Variants of a minibinder for a bacterial CENP-V/GFA domain-containing protein

Target sequence: MHTLTGACHCGNIHIAIALTQSPDRYAPRACDCDFCRKHGASYLSDPHGSMQLEVRDADFMVKYRHGSQLADFLLCSRCGVLIGVLYQDGNRRYGTVNCAALQQTAALGIPVSVSPRLLAGSEKTARWSALWFPDVVITTAKP

Starting binder sequence: GEEDTEGNREENMEAIEELKKEYKRAKKFYEKNKKRYSRYDALFLNVLLQAIRRHIRAAKNAKKYKERVENIRYAKEFLEEFYREVRKAEKKLQ

All structures and binding effects described here are computed predictions, not laboratory measurements.

Trial 1. What do the binder changes A51Y and E77M do to affinity for the target?

Result: They reduce predicted affinity, so the starting design remains the current lead. A51, on binder helix 2, grazes target S50, while E77, on helix 3, rests against target M1. The variant has no reliable pose, and the two effects cannot be separated here.

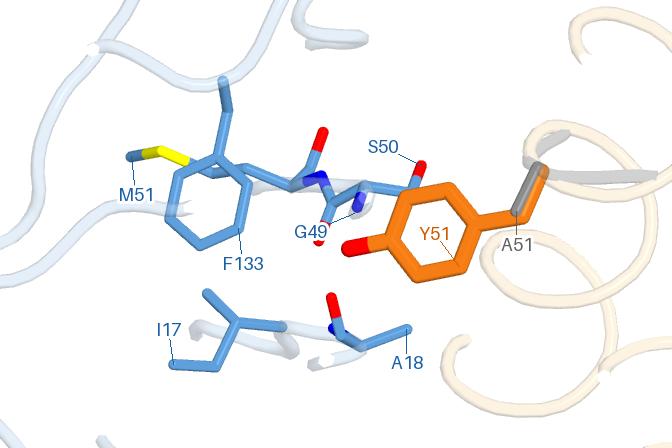
A51Y overlaid on the earlier pose near target G49, S50 and M51, with the old side chain gray, the new one orange and target residues blue. The close-ups each come from a single predicted structure, whose polar contacts are dashed; only those that persist from model to model count as bonds in the text.

Trial 2. How does A51Y alone compare with the current lead?

Result: It is predicted to bind more weakly. Its placement is uncertain, but alanine already reaches target S50, so a tyrosine ring probably lacks room.

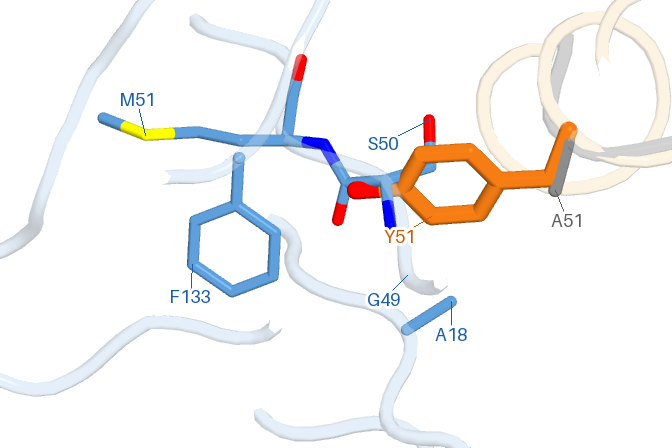
A51Y overlaid on the earlier pose beside target A18, S50 and F133.

Trial 3. Would L48V with Y74L hurt the binder's grip?

Result: Yes, binding is expected to weaken. Binder L48 brushes target T3 and A18, and binder Y74 lies against target M1, T20 and H48. Shrinking both may loosen the fit, though there is no trustworthy pose to confirm it.

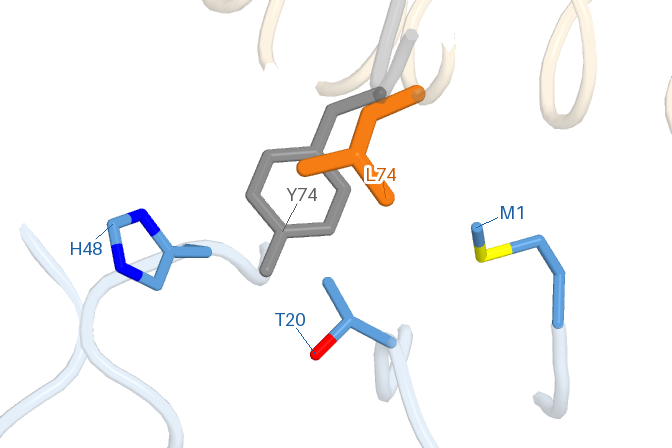
Y74L with target M1, T20 and H48.

Trial 4. What does V47I do to affinity?

Result: It lowers predicted affinity. Binder V47 nestles among target strand residues A16, A18, S50, M51 and Q52. The variant cannot be placed reliably, but this site may be too snug for even one extra carbon.

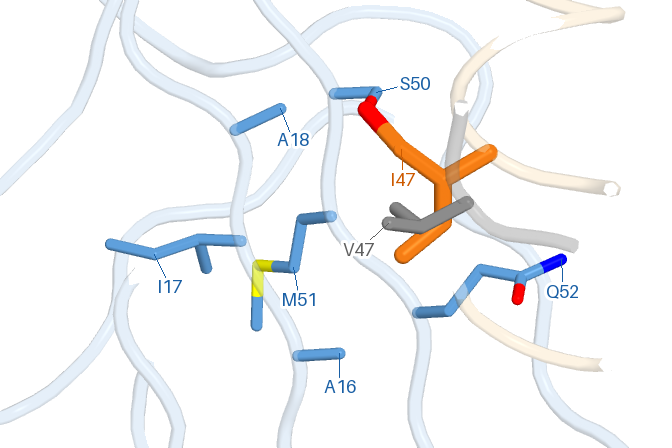
V47I among target A16, A18, S50 and Q52.

Trial 5. How does a variant with V47L and F78S compare with the current lead?

Result: Its modelled binding is weaker, and its pose is unresolved. Leucine may crowd the valine's site, while serine removes the binder ring that covers target M1, A18 and T20. Either change could be responsible.

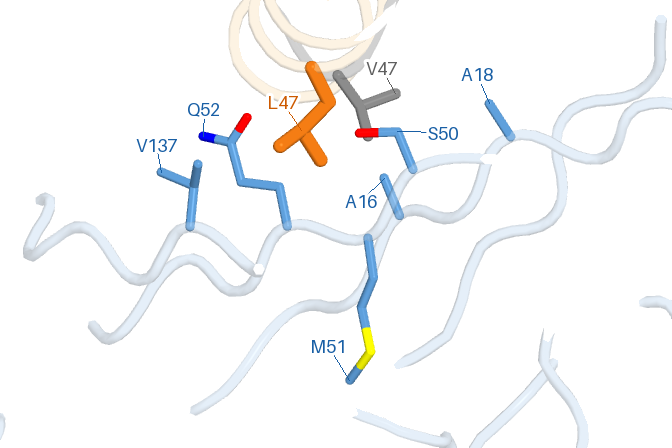
V47L overlaid on the earlier pose near target A16, A18 and Q52.

Trial 6. Would N46E loosen the binder's hold?

Result: Yes, the prediction is weaker binding. Binder N46 leans on target Q52 and hydrogen bonds to it. A longer, charged glutamate may suit that spacing poorly, although its own contacts are uncertain.

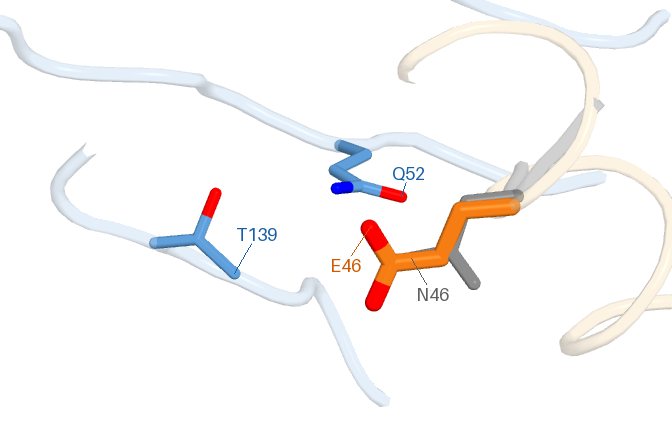
N46E overlaid on the earlier pose beside target Q52 and T139.

Trial 7. What do Y40D and N46S together do to affinity?

Result: They raise predicted affinity greatly, and this variant becomes the current lead. Binder Y40 rests on target T5, whereas its aspartate replacement hydrogen bonds to target H14. Binder S46 keeps the bond to target Q52 with a shorter side chain, and binder Q50 gains one to the backbone of target D135. Compact polar groups seem to suit these strands, but neither change can take sole credit.

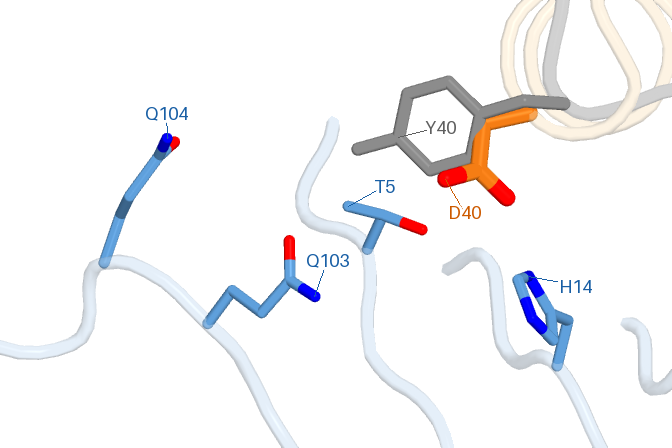
Y40D with target T5 and H14.

Trial 8. How does binding with R39L and F78Y compare with the current lead?

Result: It is predicted to be far weaker, with no dependable pose. Binder R39 forms a salt bridge with target E54 and hydrogen bonds to target H14 and the G11 and N12 backbone. Leucine's side chain can do neither, while tyrosine adds a hydroxyl to the ring facing target M1, A18 and T20. Either could explain the loss.

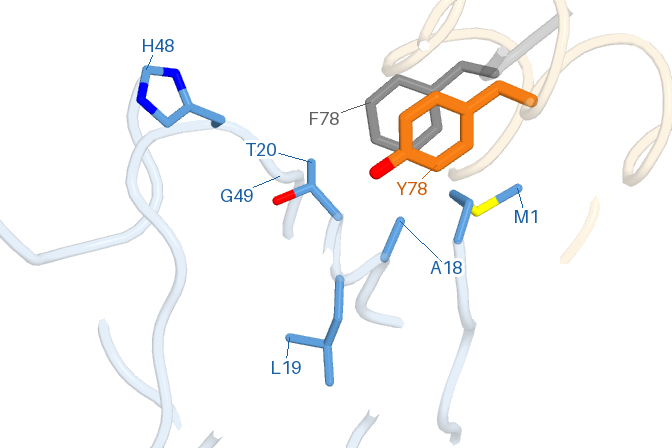
F78Y with target M1, A18 and T20.

Trial 9. Would D40A with A51E hurt the grip?

Result: Yes, computed binding falls sharply, and the pose is uncertain. D40A removes the group that bonds to target H14. Binder A51 sits close enough for a backbone hydrogen bond to target S50, so a larger, charged glutamate may also be hard to accommodate.

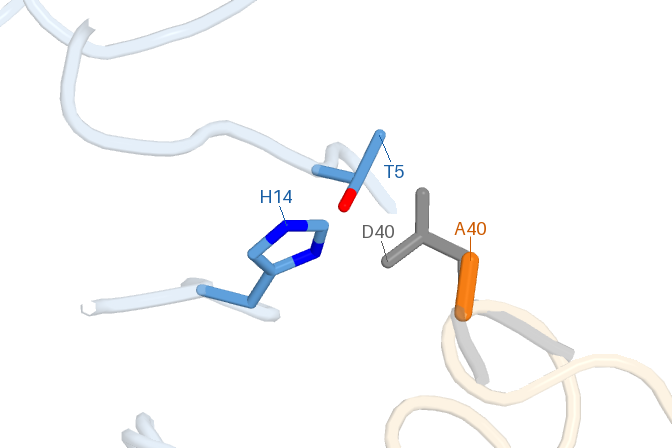
D40A overlaid on the earlier pose near target T5 and H14.

Trial 10. What happens to affinity with R39Q and H55L?

Result: Predicted affinity drops steeply. Glutamine lacks the charge for the salt bridge to target E54. Binder H55 lies against target H48 and hydrogen bonds to its backbone, a bond leucine's side chain cannot make. With paired changes and no settled pose, the cause stays open.

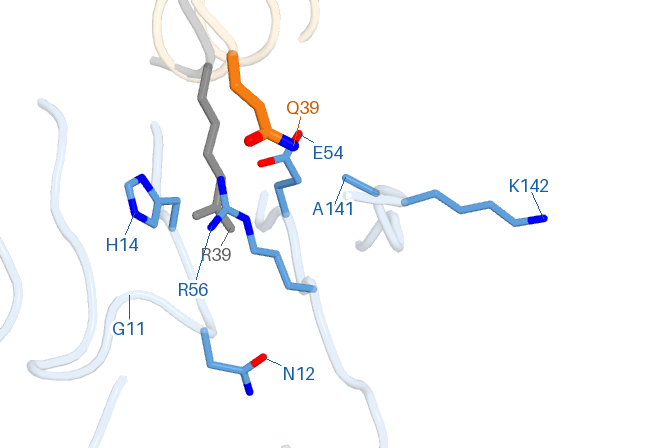
R39Q overlaid on the earlier pose near target H14, E54 and R56.

Trial 11. How does the A58Y variant compare with the current lead?

Result: It is predicted to bind more tightly, and A58Y is carried forward. Alanine makes no lasting contact from this far end of helix 2, but tyrosine reaches target R92 with a hydrogen bond. Binder R57 gains a salt bridge to target D135, while binder Q50 loses its bonds to the target backbone at M51 and D135. The added reach apparently outweighs those losses.

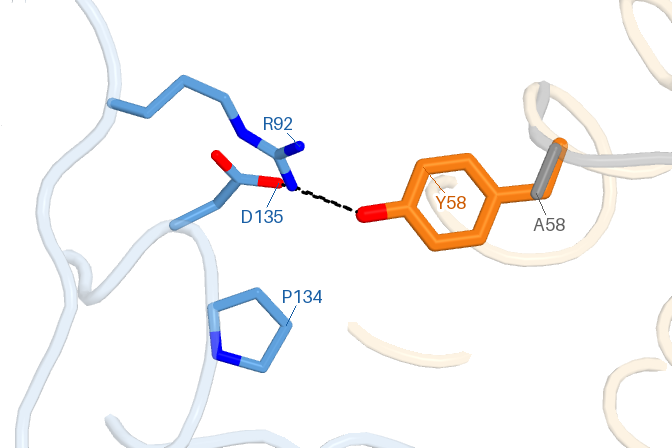
A58Y with target R92, P134 and D135.

Trial 12. Would E81R weaken the binder's hold?

Result: Yes, by a large predicted margin. E81, on binder helix 3, sits against target M1, and the arginine variant has no reliable placement. Reversing the charge near the target's amino terminus may be unfavorable, but that contact alone does not explain so large a loss.

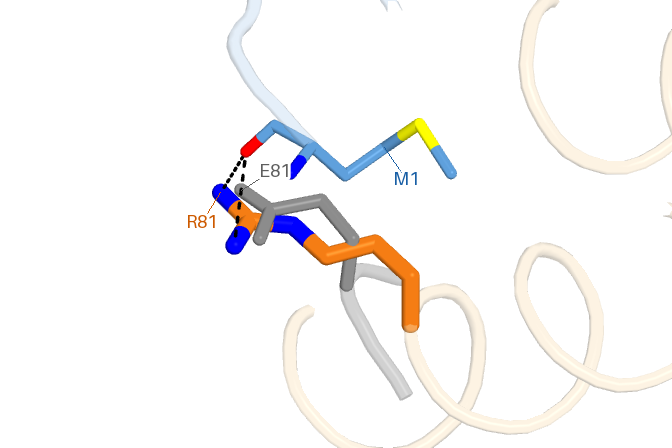
E81R beside target M1.

Trial 13. What does F44K do to affinity?

Result: It raises predicted affinity greatly and joins the current lead. The binder's phenylalanine contacts target T3, L4 and T5, while lysine keeps only the threonines. Binder S46 adds a backbone hydrogen bond to target Q52, and binder Q50 regains its bond to the backbone of target D135. Packing is lost between binder L43 and target Q52, and between binder Q50 and target V137. A flexible, polar side chain may suit the threonines better and let the helix settle.

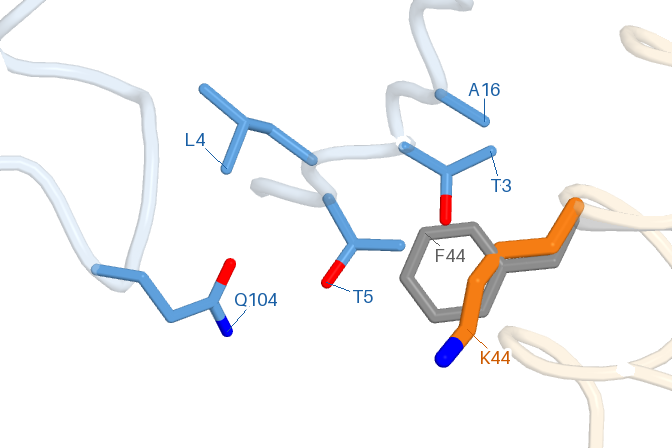
F44K with target T3, L4 and T5.

Trial 14. How does K44S compare with the current lead?

Result: It is expected to bind about equally, so K44 stays. Serine only skims target T3, T5 and A16. This suggests that the previous gain owes more to removing phenylalanine than to lysine's charge or packing.

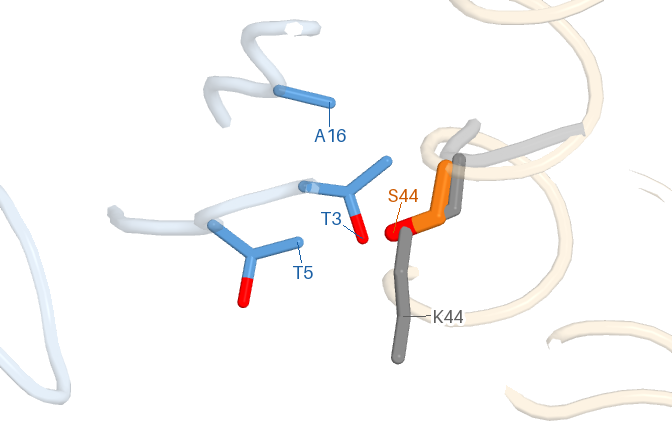
K44S with target T3, T5 and A16.

Trial 15. Would F78V hurt the grip?

Result: Yes, modelled binding is far weaker. Binder F78 spans target M1, A18, L19 and T20, whereas valine reaches only M1. Binder D40 and K44 also leave target T5, and binder A51 loses its bond to target S50. New contacts, including a bond from binder Y58 to target H48, do not compensate, so the ring appears to anchor the interface.

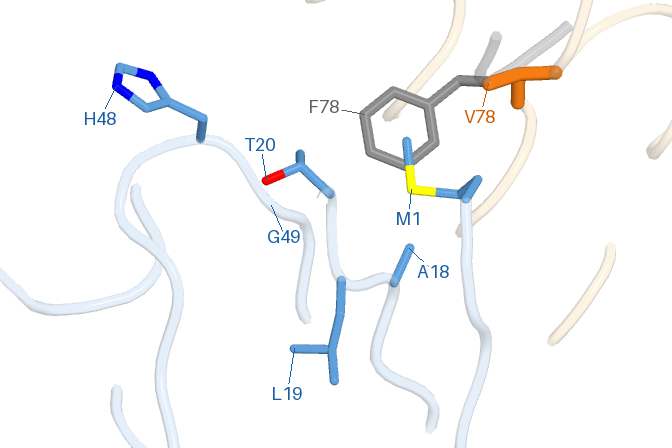
F78V with target M1, A18, L19 and T20.

Trial 16. What does Y74L alone do to affinity?

Result: It leaves predicted affinity about the same, and Y74 is kept. Leucine only grazes target M1, T20 and H48, so the tyrosine's closer packing seems dispensable. That points toward L48V as the problem in trial 3, though the surrounding binder has changed since then.

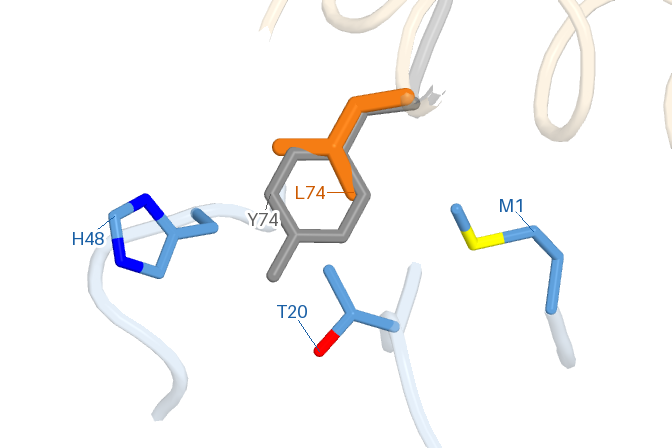
Y74L beside target M1, T20 and H48.

Trial 17. How does the R39T variant compare with the current lead?

Result: Its computed binding is similar, so R39 remains. Threonine gives up the salt bridge to target E54 and the bonds to the target backbone, but still touches target H14 and hydrogen bonds to target R56. Relieving the repulsion between the two arginines may offset the losses. The drops in trials 8 and 10 therefore need not come from losing R39.

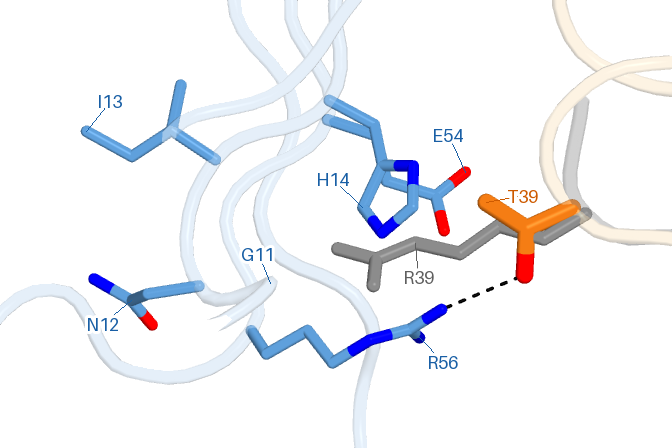
R39T with target H14, E54 and R56.

Trial 18. Would S46A loosen the hold?

Result: No, binding is predicted to hold roughly steady, and S46 stays. Alanine loses the hydrogen bonds to target Q52, but binder L43 now rests on that residue. Binder Q50 shifts its bond from the target backbone at D135 to M51 and meets target V137. These adjustments may compensate.

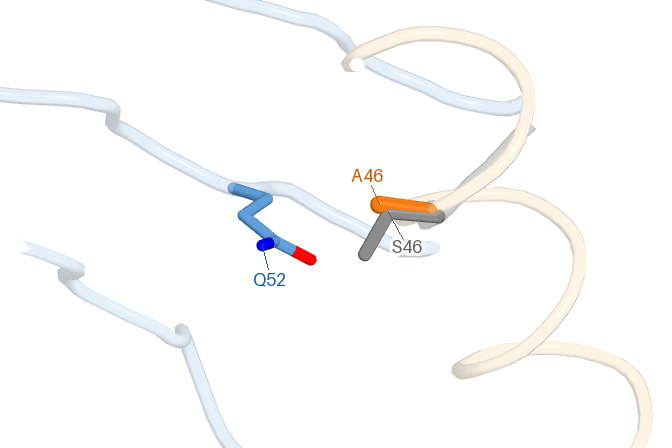
S46A beside target Q52.

Trial 19. What do L43F and F78D do to affinity?

Result: They reduce predicted affinity greatly and are not kept. Binder F43 retains leucine's contacts with target H14, I15, A16 and E54 and adds Q52 and L53. Binder D78, however, scarcely reaches target M1 and leaves the rest of its patch uncovered. Given trial 15, losing F78 is the likelier cause, though L43F is not tested alone.

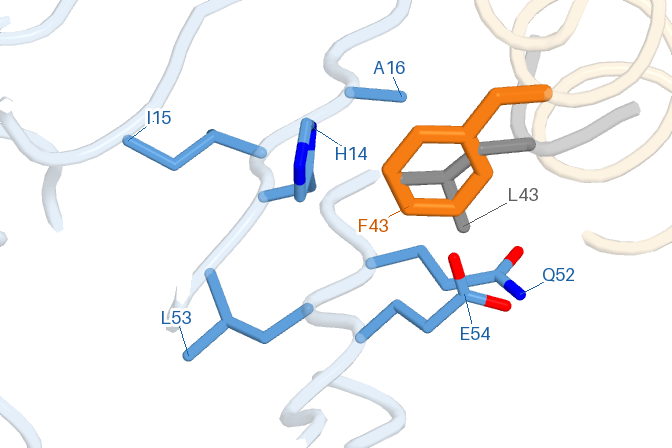
L43F with target H14, A16, Q52 and E54.

The best design overall comes from trial 13. It carries Y40D, F44K, N46S and A58Y, has a confidently modelled interface, and is predicted to bind far better than the start.

Final binder sequence: GEEDTEGNREENMEAIEELKKEYKRAKKFYEKNKKRYSRDDALKLSVLLQAIRRHIRYAKNAKKYKERVENIRYAKEFLEEFYREVRKAEKKLQ

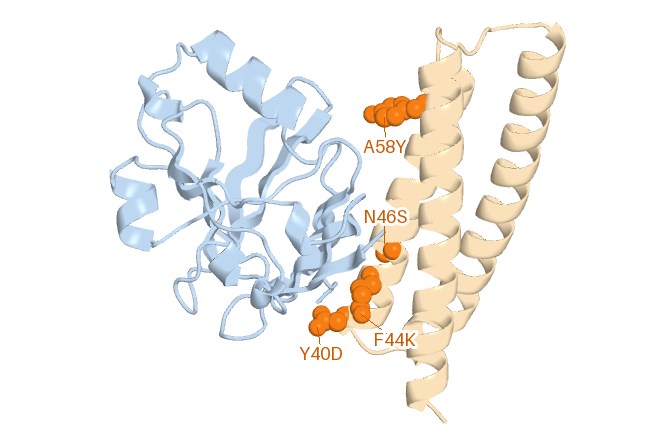
The final complex, with the target pale blue, the binder pale orange and the side chains that differ from the start as orange spheres.

What does this target want from a binder? The predictions favor a helix lying closely along its strands, with valine at binder position 47 and a small residue such as alanine at 51. From the neighboring helix, phenylalanine at 78 covers target M1, A18, L19 and T20.

Around that center, they favor aspartate at binder position 40, facing target H14, together with a small residue at 46. Lysine or serine at 44 suits the target's threonines, and tyrosine at 58 extends the interface to target R92. The binder also tolerates threonine at 39 and leucine at 74.

The predictions argue against enlarging binder residues 47 or 51, shrinking F78, or placing phenylalanine at 44, glutamate at 46 or arginine at 81.